# Reading a two-helix minibinder against a mycobacterial acyl-CoA dehydrogenase domain, substitution by substitution

## The starting design and how it sits

The target is an acyl-CoA dehydrogenase C-terminal domain-containing protein from Mycobacterium tuberculosis, possibly one domain of the full protein. The structures and binding outcomes here are all computed, and none has been measured at the bench.

Target sequence: QMCIRDRALTDVQGMAAALTGYLMAAQQDVTSLYKVGLGSVRFLMSVGDLIIGWLLQRQAAVAVAALDAGATGDERSFYEGKVAVASFFAKNFLPLLTSTREVIETLDNDIMELDEAAF

The binder is a 70-residue minibinder with two helices joined by a long loop.

Starting binder: SPREKLLEDAFKLLDKLKEPFEAVDDDIGSLLREKSGKDPSEKKLSPISFPLDTDDAFRQIKRRAIFYLS

This is the structural model for those sequences.
């Protein structure tokens, strides 16, 4: 899970760098601004999942400490749930950020160059 | 509570990240309208603006955070 969250952070940093590059390039070619628009929502959603995954890990660390301290009954079940959800999110959602980064890094403007009649 | 504080801090960070993207959407629309009206022989720019729906994205992020962190 440490490796998964570290990769997710690297992926979001890569997305931000790509979008910044497209924004800077717009001074030379204004159509590069299209790529910022095409990638921004997916970047925002990715930052959201990175933050959620990070916060879940912090909750899980607290939960592990309470379980190690001997939590029982309903309290134990609660903390076990926190650990399980954090693991689930990291395994099921954070790896997807790598493919999102690849898409953002390779954006083209083909969809923006279609004639209005195609819509 | 510490969980409520954590969620509140996370949402403040997300609010700060949202604002630049909304400004970019306005800039894209303005630049496209200006550019397309100045060179009728140039075909590479479309009059279609690509709206950033950051409000919907932010709403989805908040729903996900409440679901998983609760």
């Amino acid at each position: 899970q440490m490796c998964i969250r570290d990769r997710a952070l690297t992926d979001v940093q890569g997305m931000a760098a790509a979008l910044t590059g497209y924004l800077m390039a717009a001074q030379q070619d204004v159509t590069s601004l299209y790529k910022v628009g095409l990638g921004s929502v997916r970047f925002l959603m990715s930052v959201g999942d990175l933050i959620i995954g990070w916060l879940l890990q912090r909750q899980a660390a607290v939960a592990v400490a309470a379980l190690d301290a001997g939590a029982t009954g309903d309290e134990r079940s609660f903390y076990e749930g926190k650990v399980a959800v954090a693991s689930f999110f990291a395994k099921n959602f954070l790896p997807l950020l790598t493919s999102t980064r690849e898409v953002i890094e390779t954006l083209d403007n083909d969809i923006m160059e279609l004639d209005e009649a195609a819509f | 509570s510490p969980r409520e504080k954590l969620l509140e801090d996370a949402f403040k960070l997300l609010d700060k990240l949202k604002e630049p993207f909304e400004a970019v959407d306005d800039d894209i629309g303005s630049l496209l309208r200006e550019k397309s009206g100045k060179d009728p022989s140039e075909k590479k720019l479309s009059p279609i603006s690509f709206p950033l729906d950051t409000d919907d994205a932010f709403r989805q992020i908040k729903r996900r955070a409440i679901f998983y962190l609760s």

In the starting model, helix 1 laid a greasy stripe along the target. Leu6, Leu13 and Leu14 sat against the target's Leu55 and Ile51, Leu17 met Val47, Phe21 reached Ser40 and Phe43, and Val24, Ile28 and Leu31 continued past Val36, Leu33 and Val30. The loop covered target residues Tyr34, Gly37, Leu38, Met112, Glu116 and Phe119. Helix 2 placed Ile61 over Leu44, Met45 and Gly48, and Tyr68 among Leu56, Phe88, Phe89 and Phe93. The clearest charge pairing joined binder Arg64 to target Asp49.

Below, each mutant is compared with the parent, meaning the best design up to that point.

## The loop at Phe50 and the face of helix 2

The first mutant carried leucine in place of Phe50, in the loop. Versus the parent, it was probably an equally good binder, so the parent stayed. Phe50 had rested against the target's Gly37, Leu38 and Met112; Leu50 kept Leu38 and Met112 but let go of Gly37. Leucine is smaller than phenylalanine and has no ring, but it is still hydrophobic, which may be why so little changed.

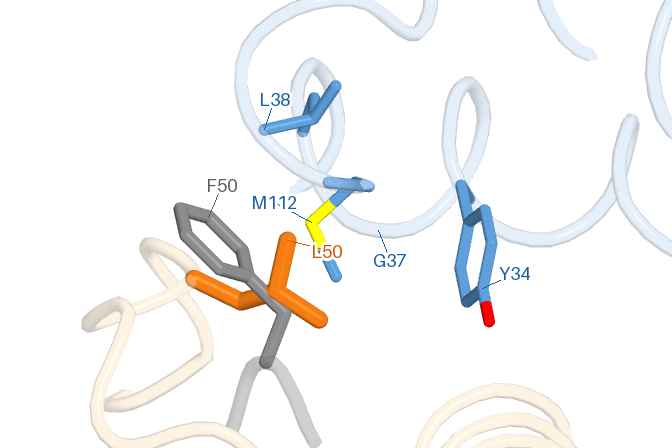
Leucine in place of Phe50, with the old side chain in gray, the new one in orange and target residues Tyr34, Gly37, Leu38 and Met112 in blue. The close-ups each come from a single predicted structure, whose polar contacts are dashed; the discussion ignores those that don't recur across predictions.

Next came leucine in place of Ile61, on helix 2. With this substitution, the interface was predicted to become neither stronger nor weaker, and the parent was kept. Ile61 had touched target Leu44, Met45 and Gly48, while Leu61 held only Met45 and Gly48. Elsewhere, binder Leu17 picked up Leu44 and Arg64 picked up Phe93, while Ile28 lost Leu33. The two side chains are equal in size and equally greasy, so a near-neutral swap is plausible.

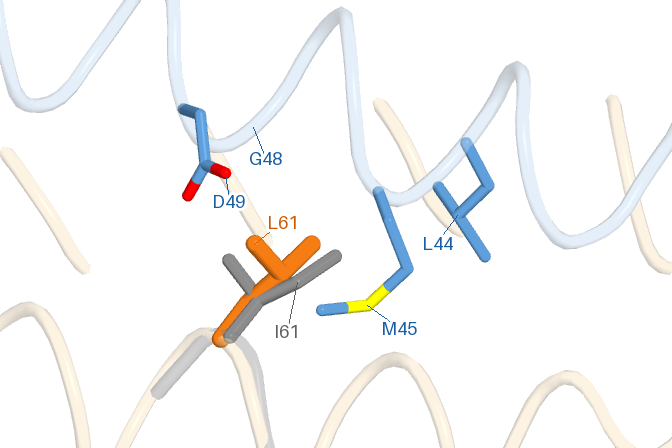
Leucine in place of Ile61, with target residues Leu44, Met45, Gly48 and Asp49 drawn.

Then I looked at methionine in place of Ala65, one turn further along helix 2. Predicted call: it enhanced binding, and by a large margin. This mutant became the new parent. Ala65 had reached only the target's Ile52, whereas Met65 lay against both Ile51 and Ile52. Binder Leu17 gained Leu44, Ile48 gained Ile111 and Tyr68 gained Ile52. There were losses too: Ile61 left Gly48, Tyr68 left Phe93, and the backbone hydrogen bond from Leu69 to Lys82 disappeared. The likely reason for the gain is that a longer hydrophobic side chain covered more of a greasy patch that alanine was too short to fill.

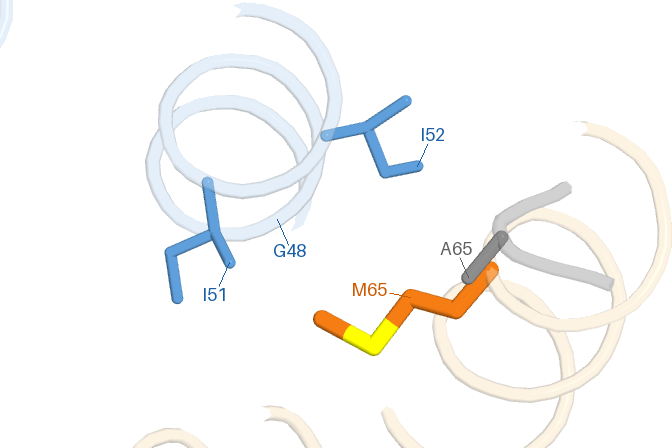
Methionine in place of Ala65, with target residues Gly48, Ile51 and Ile52 drawn.

## The loop at Lys43 and the charge at Arg64

The next mutant had asparagine in place of Lys43, in the loop. Now, when it came to this one, binding to the target was predicted to get much worse, and the parent stayed. Neither Lys43 nor Asn43 made any lasting contact with the target, and no other contact was recorded as changing. The substitution removes a positive charge, but nothing at the interface explains so large a drop.

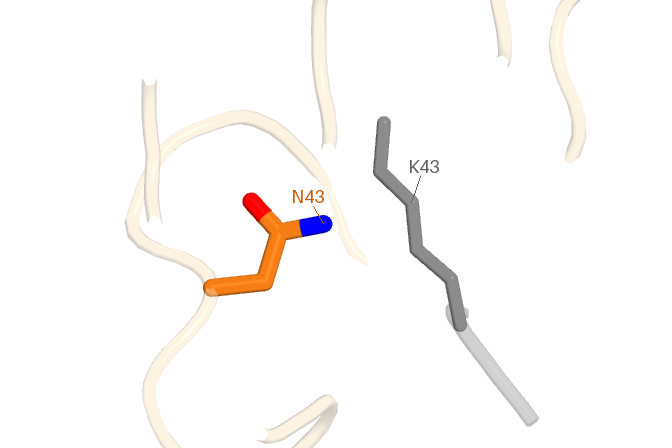
Asparagine in place of Lys43, with the old binder laid onto the new pose and no target residue close enough to be drawn.

Back on helix 2, the next substitution was glutamate in place of Arg64. Relative to the parent, this mutant probably bound far worse, and it was dropped. Arg64 had formed a salt bridge with the target's Asp49, and Glu64 put a second negative charge beside that same aspartate. Binder Ala57 gained Leu44, while Ser70 lost its backbone hydrogen bond to Lys82. Turning an attraction into a repulsion is the probable cause.

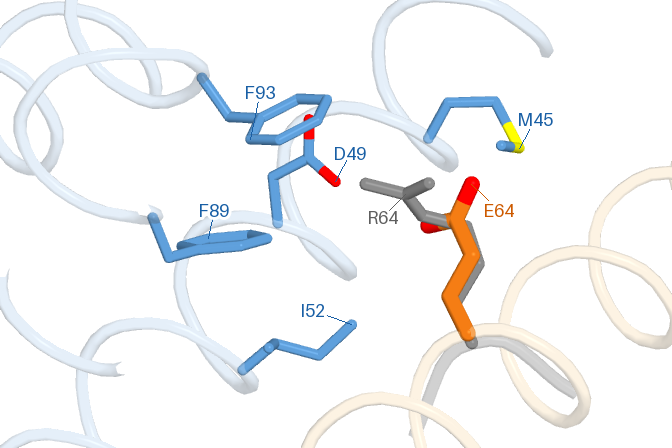
Glutamate in place of Arg64, with target residues Met45, Asp49, Ile52, Phe89 and Phe93 drawn.

The same position was then given tyrosine in place of Arg64. Versus the parent, this mutant was probably the weaker binder, though the predicted loss was smaller than with glutamate. The parent carried on. Tyr64 rested against the target's Met45, but the salt bridge to Asp49 was gone. The new aromatic contact presumably did not repay the lost charge pairing. Taken together, the two mutants suggest that losing the positive charge costs binding, and that reversing it costs more.

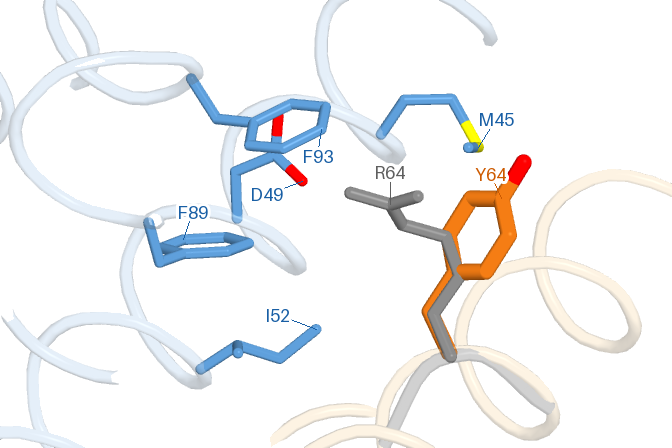
Tyrosine in place of Arg64, with target residues Met45, Asp49, Ile52, Phe89 and Phe93 drawn.

## The middle of helix 1 and the start of helix 2

On helix 1, arginine was tried in place of Ile28. Under this substitution, the interface was predicted to become weaker, so the parent was retained. Counting neighbors alone would mislead here: Ile28 had met only the target's Leu33, while Arg28 lay along Leu33, Val36 and Gly37. Nearby, Leu32 gained Leu33 and Lys35 gained Val30, but Phe21 lost Phe43, Val24 lost Val36 and Leu31 lost Tyr34. A charged side chain among hydrophobic neighbors with no acidic partner is a likely reason for the loss.

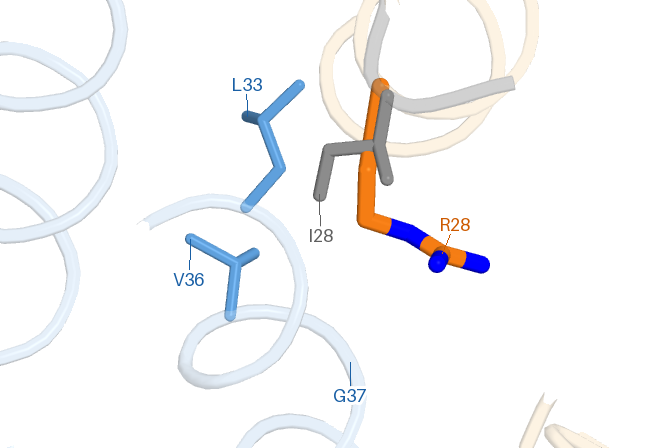
Arginine in place of Ile28, with the old binder laid onto the new pose and target residues Leu33, Val36 and Gly37 drawn.

At the start of helix 2, the substitution was glutamine in place of Asp53. Predicted call on this one: it enhanced binding, by a clear but not dramatic margin. Gln53 was carried forward into the new parent. Both the old and the new side chain only grazed the target's Val41. The one recorded change was at a distance, where binder Phe21 picked up Leu19. The swap removes a negative charge while keeping a polar side chain, but the contacts don't really account for the improvement.

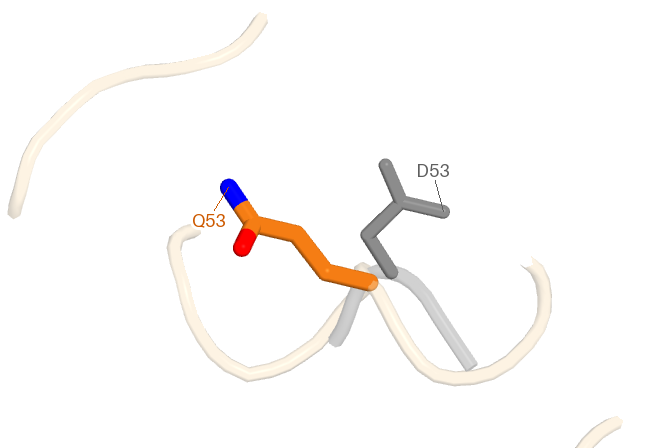
Glutamine in place of Asp53, with no target residue close enough to be drawn.

## The end of helix 1 and the loop that follows

Asparagine in place of Lys35 came next, near the end of helix 1. Now, for this mutant, binding to the target was predicted to get much worse, and the parent held its place. Lys35 had skimmed the target's Tyr34, and Asn35 skimmed Val30 instead. Phe50 gained Gly37, while Phe21 lost Leu19 and Ile48 lost Met112. Asparagine is shorter and carries no charge, which may matter, but such light contacts explain only part of a large loss.

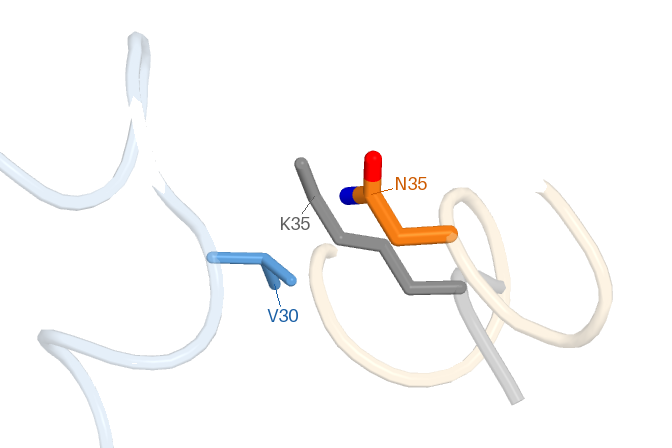
Asparagine in place of Lys35, with the old binder laid onto the new pose and target residue Val30 drawn.

Leucine in place of Phe50 then came round again, this time in a parent that already had Met65 and Gln53. Relative to that parent, it probably bound about the same, and the parent was unchanged. Phe50 had been leaning on the target's Leu38, while Leu50 had no lasting contact at all. Phe21 also lost Leu19, and binder Arg3 no longer sat near the like-charged Lys82. Phe50 was making little contact in this parent, so there was probably little to lose.

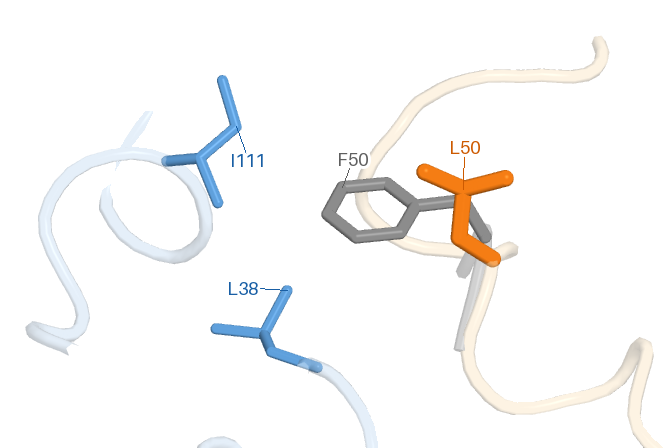
Leucine in place of Phe50 in the later parent, with target residues Leu38 and Ile111 drawn.

Tryptophan was then placed on helix 1 in place of Leu32. Versus the parent, this mutant was probably the stronger binder, by a clear margin, and it became the new parent. Leu32 had sat against the target's Tyr34; Trp32 turned up against Met112 and Glu116 instead. The loop shifted with it: Leu45 gained Phe119, and Pro47 gained Met112 and Glu116, while Ile48 gave up Met112. The large aromatic surface probably helped by covering more of this end of the target.

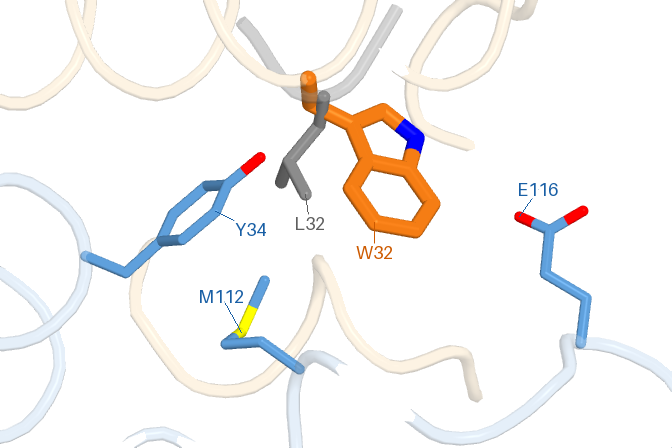
Tryptophan in place of Leu32, with target residues Tyr34, Met112 and Glu116 drawn.

## The first turns of helix 1

Near the front of the binder, the substitution was isoleucine in place of Arg3. With it, the interface was predicted to become much weaker, and the parent was kept. Arg3 had no lasting contact with the target, and Ile3 merely brushed Gln59. Further away, Trp32 gained Tyr34 and Phe119 and Ile48 gained Leu38, while Leu6 lost Gln59, Leu45 lost Phe119 and Pro47 lost Glu116. Trading a charged side chain for a greasy one beside a polar glutamine offers little, but that alone hardly explains the size of the drop.

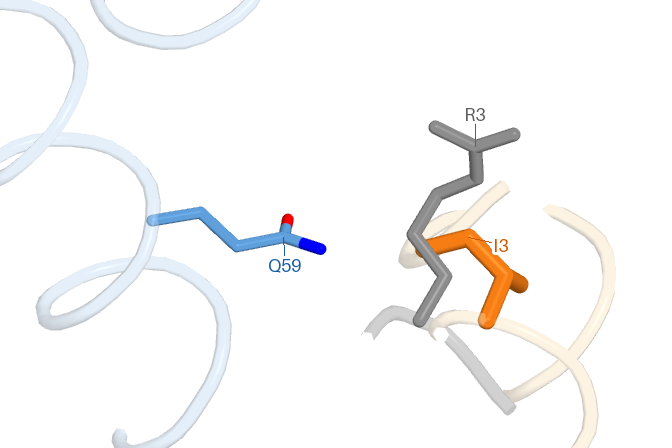
Isoleucine in place of Arg3, with target residue Gln59 drawn.

Two turns along the helix, I looked at serine in place of Ala10. Predicted call: it reduced binding, and the parent remained. Ala10 had lightly met the target's Ile51 and Leu55, and Ser10 kept only the light touch on Leu55. Binder Leu6 also lost Gln59. A polar hydroxyl facing hydrophobic neighbors is the probable problem.

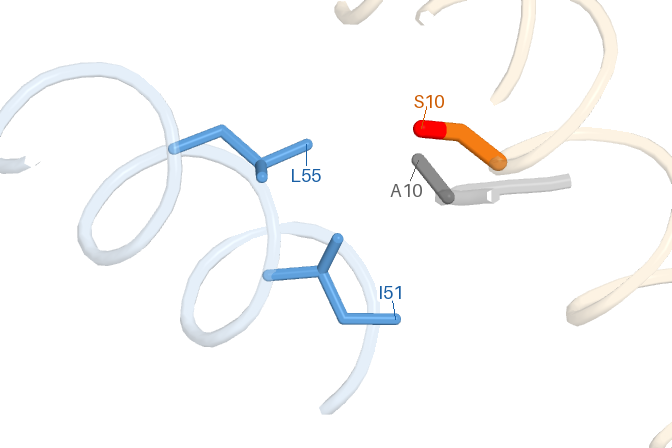
Serine in place of Ala10, with target residues Ile51 and Leu55 drawn.

## Helix 2, the loop and position 10

On helix 2, glutamate was tried in place of Ala57. Now, with this substitution, binding to the target was predicted to get much worse, so it was not carried forward. Ala57 had nestled against the target's Val41 and Leu44, while Glu57 touched Val41 and Met45. Ile28 swapped Tyr34 for Val36, Pro47 swapped Glu116 for Ile111, Trp32 gained Tyr34 and Phe21 lost Leu19. Putting a negative charge into a greasy spot is the likely cause.

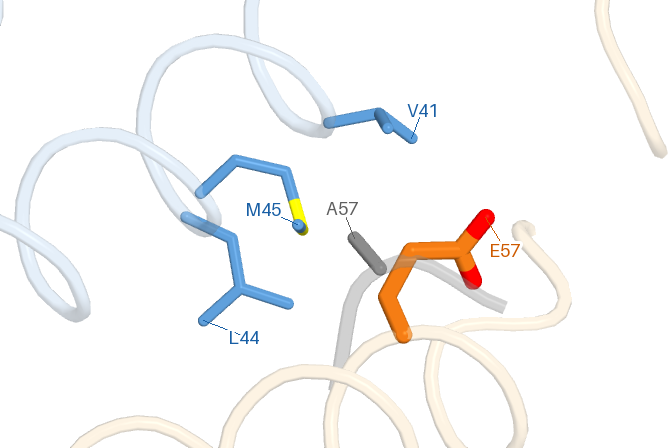
Glutamate in place of Ala57, with target residues Val41, Leu44 and Met45 drawn.

Asparagine in place of Lys43 was then repeated in the parent containing Met65, Gln53 and Trp32. Relative to this parent, it probably bound about the same, and the parent stood. Position 43 again had no lasting contact before or after, and the only recorded change was Pro47 losing Glu116. The same substitution had looked very harmful in the earlier parent. The contacts don't explain the difference, so neither result supports a firm rule.

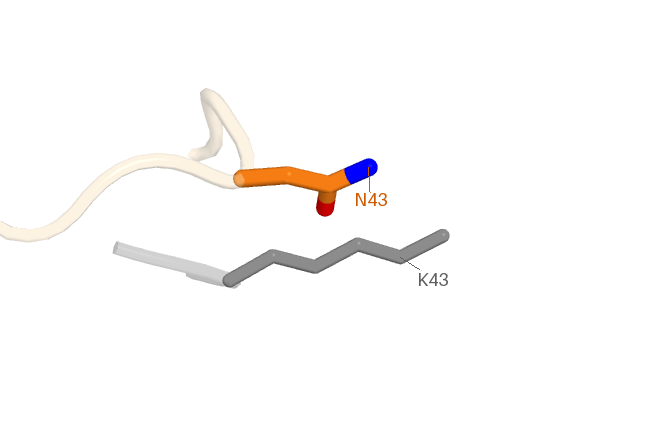
Asparagine in place of Lys43 in the later parent, with no target residue close enough to be drawn.

Near the start of helix 2, the next mutant had valine in place of Thr54. Versus the parent, it was probably the weaker binder, and the parent was retained. Thr54 had made light contact with the target's Ser40, Val41 and Leu44; Val54 settled more firmly against Leu44 but lost the other two. The two side chains are similar in size, so the missing hydroxyl may matter, though the contacts don't prove it.

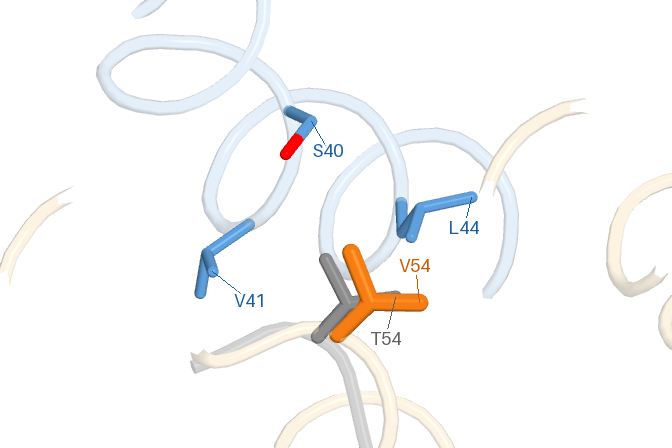
Valine in place of Thr54, with target residues Ser40, Val41 and Leu44 drawn.

Position 10 was then revisited with leucine in place of Ala10. With this substitution, the interface was predicted to become much weaker, and the parent was kept. Leu10 made fuller contact with the target's Leu55 than alanine had. Trp32 gained Tyr34 and Phe119, and its side chain formed a hydrogen bond to the backbone of Met112. Against that, Leu6 lost Gln59, Leu45 lost Phe119 and Pro47 lost Glu116. Leucine's extra bulk probably fitted poorly where the helix runs close to the target.

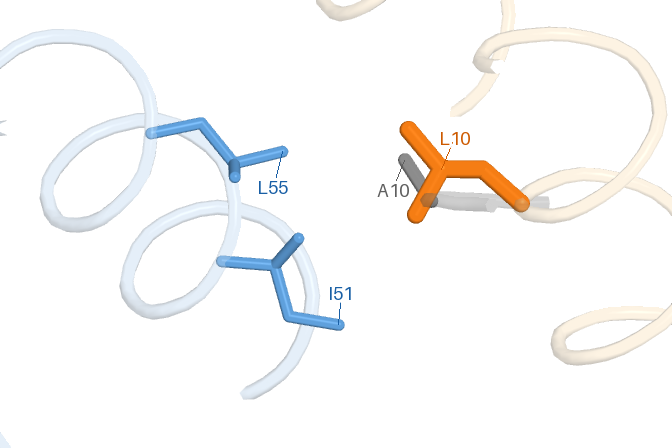
Leucine in place of Ala10, with target residues Ile51 and Leu55 drawn.

## The final design

The best design overall was the parent carrying three substitutions: methionine in place of Ala65, glutamine in place of Asp53 and tryptophan in place of Leu32.

Final binder: SPREKLLEDAFKLLDKLKEPFEAVDDDIGSLWREKSGKDPSEKKLSPISFPLQTDDAFRQIKRRMIFYLS

It was predicted to bind far better than the starting design. In its model, Met65 covers target Ile51 and Ile52, Arg64 still pairs with Asp49, and Trp32 sits by Met112 and Glu116. Binder Lys38 also forms a salt bridge with Glu116, and Phe21 reaches Leu19, Ser40, Phe43 and Leu44.

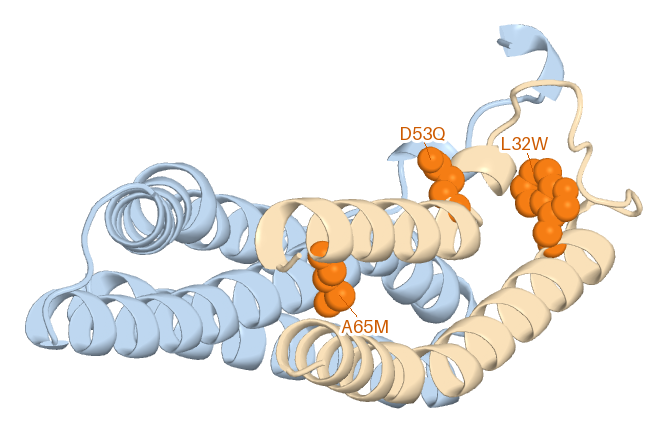
The whole final complex, with the target in pale blue, the binder in pale orange and the side chains that differ from the start as orange spheres.

## What this target wants from a binder

The predictions favor a hydrophobic stripe on each helix, with charge placed only where the target offers a partner. On helix 2, position 65 favors a long, greasy side chain to cover Ile51 and Ile52. Position 64 favors a positive charge facing Asp49: tyrosine was predicted to be worse, and glutamate worse still. Position 57 favors small, uncharged alanine over glutamate, and position 61 tolerates either isoleucine or leucine.

On helix 1, position 28 favors a hydrophobic side chain over arginine, even though arginine touched more residues. Position 32 favors a broad aromatic near Met112 and Glu116. Position 10 favors something both small and nonpolar, since serine and leucine were each predicted to weaken binding.

Some preferences are less well explained. Glutamine at 53, threonine at 54, lysine at 35 and arginine at 3 were each favored over the one alternative tried, yet their contacts are slight or absent. Position 50 accepted leucine as readily as phenylalanine in two different parents, and position 43 gave conflicting answers.

The main things to avoid are a negative charge near Asp49, a charge buried among the target's greasy residues, and extra bulk where a helix already runs close. More contacts did not reliably mean stronger predicted binding; the chemistry of each contact had to suit its neighbors.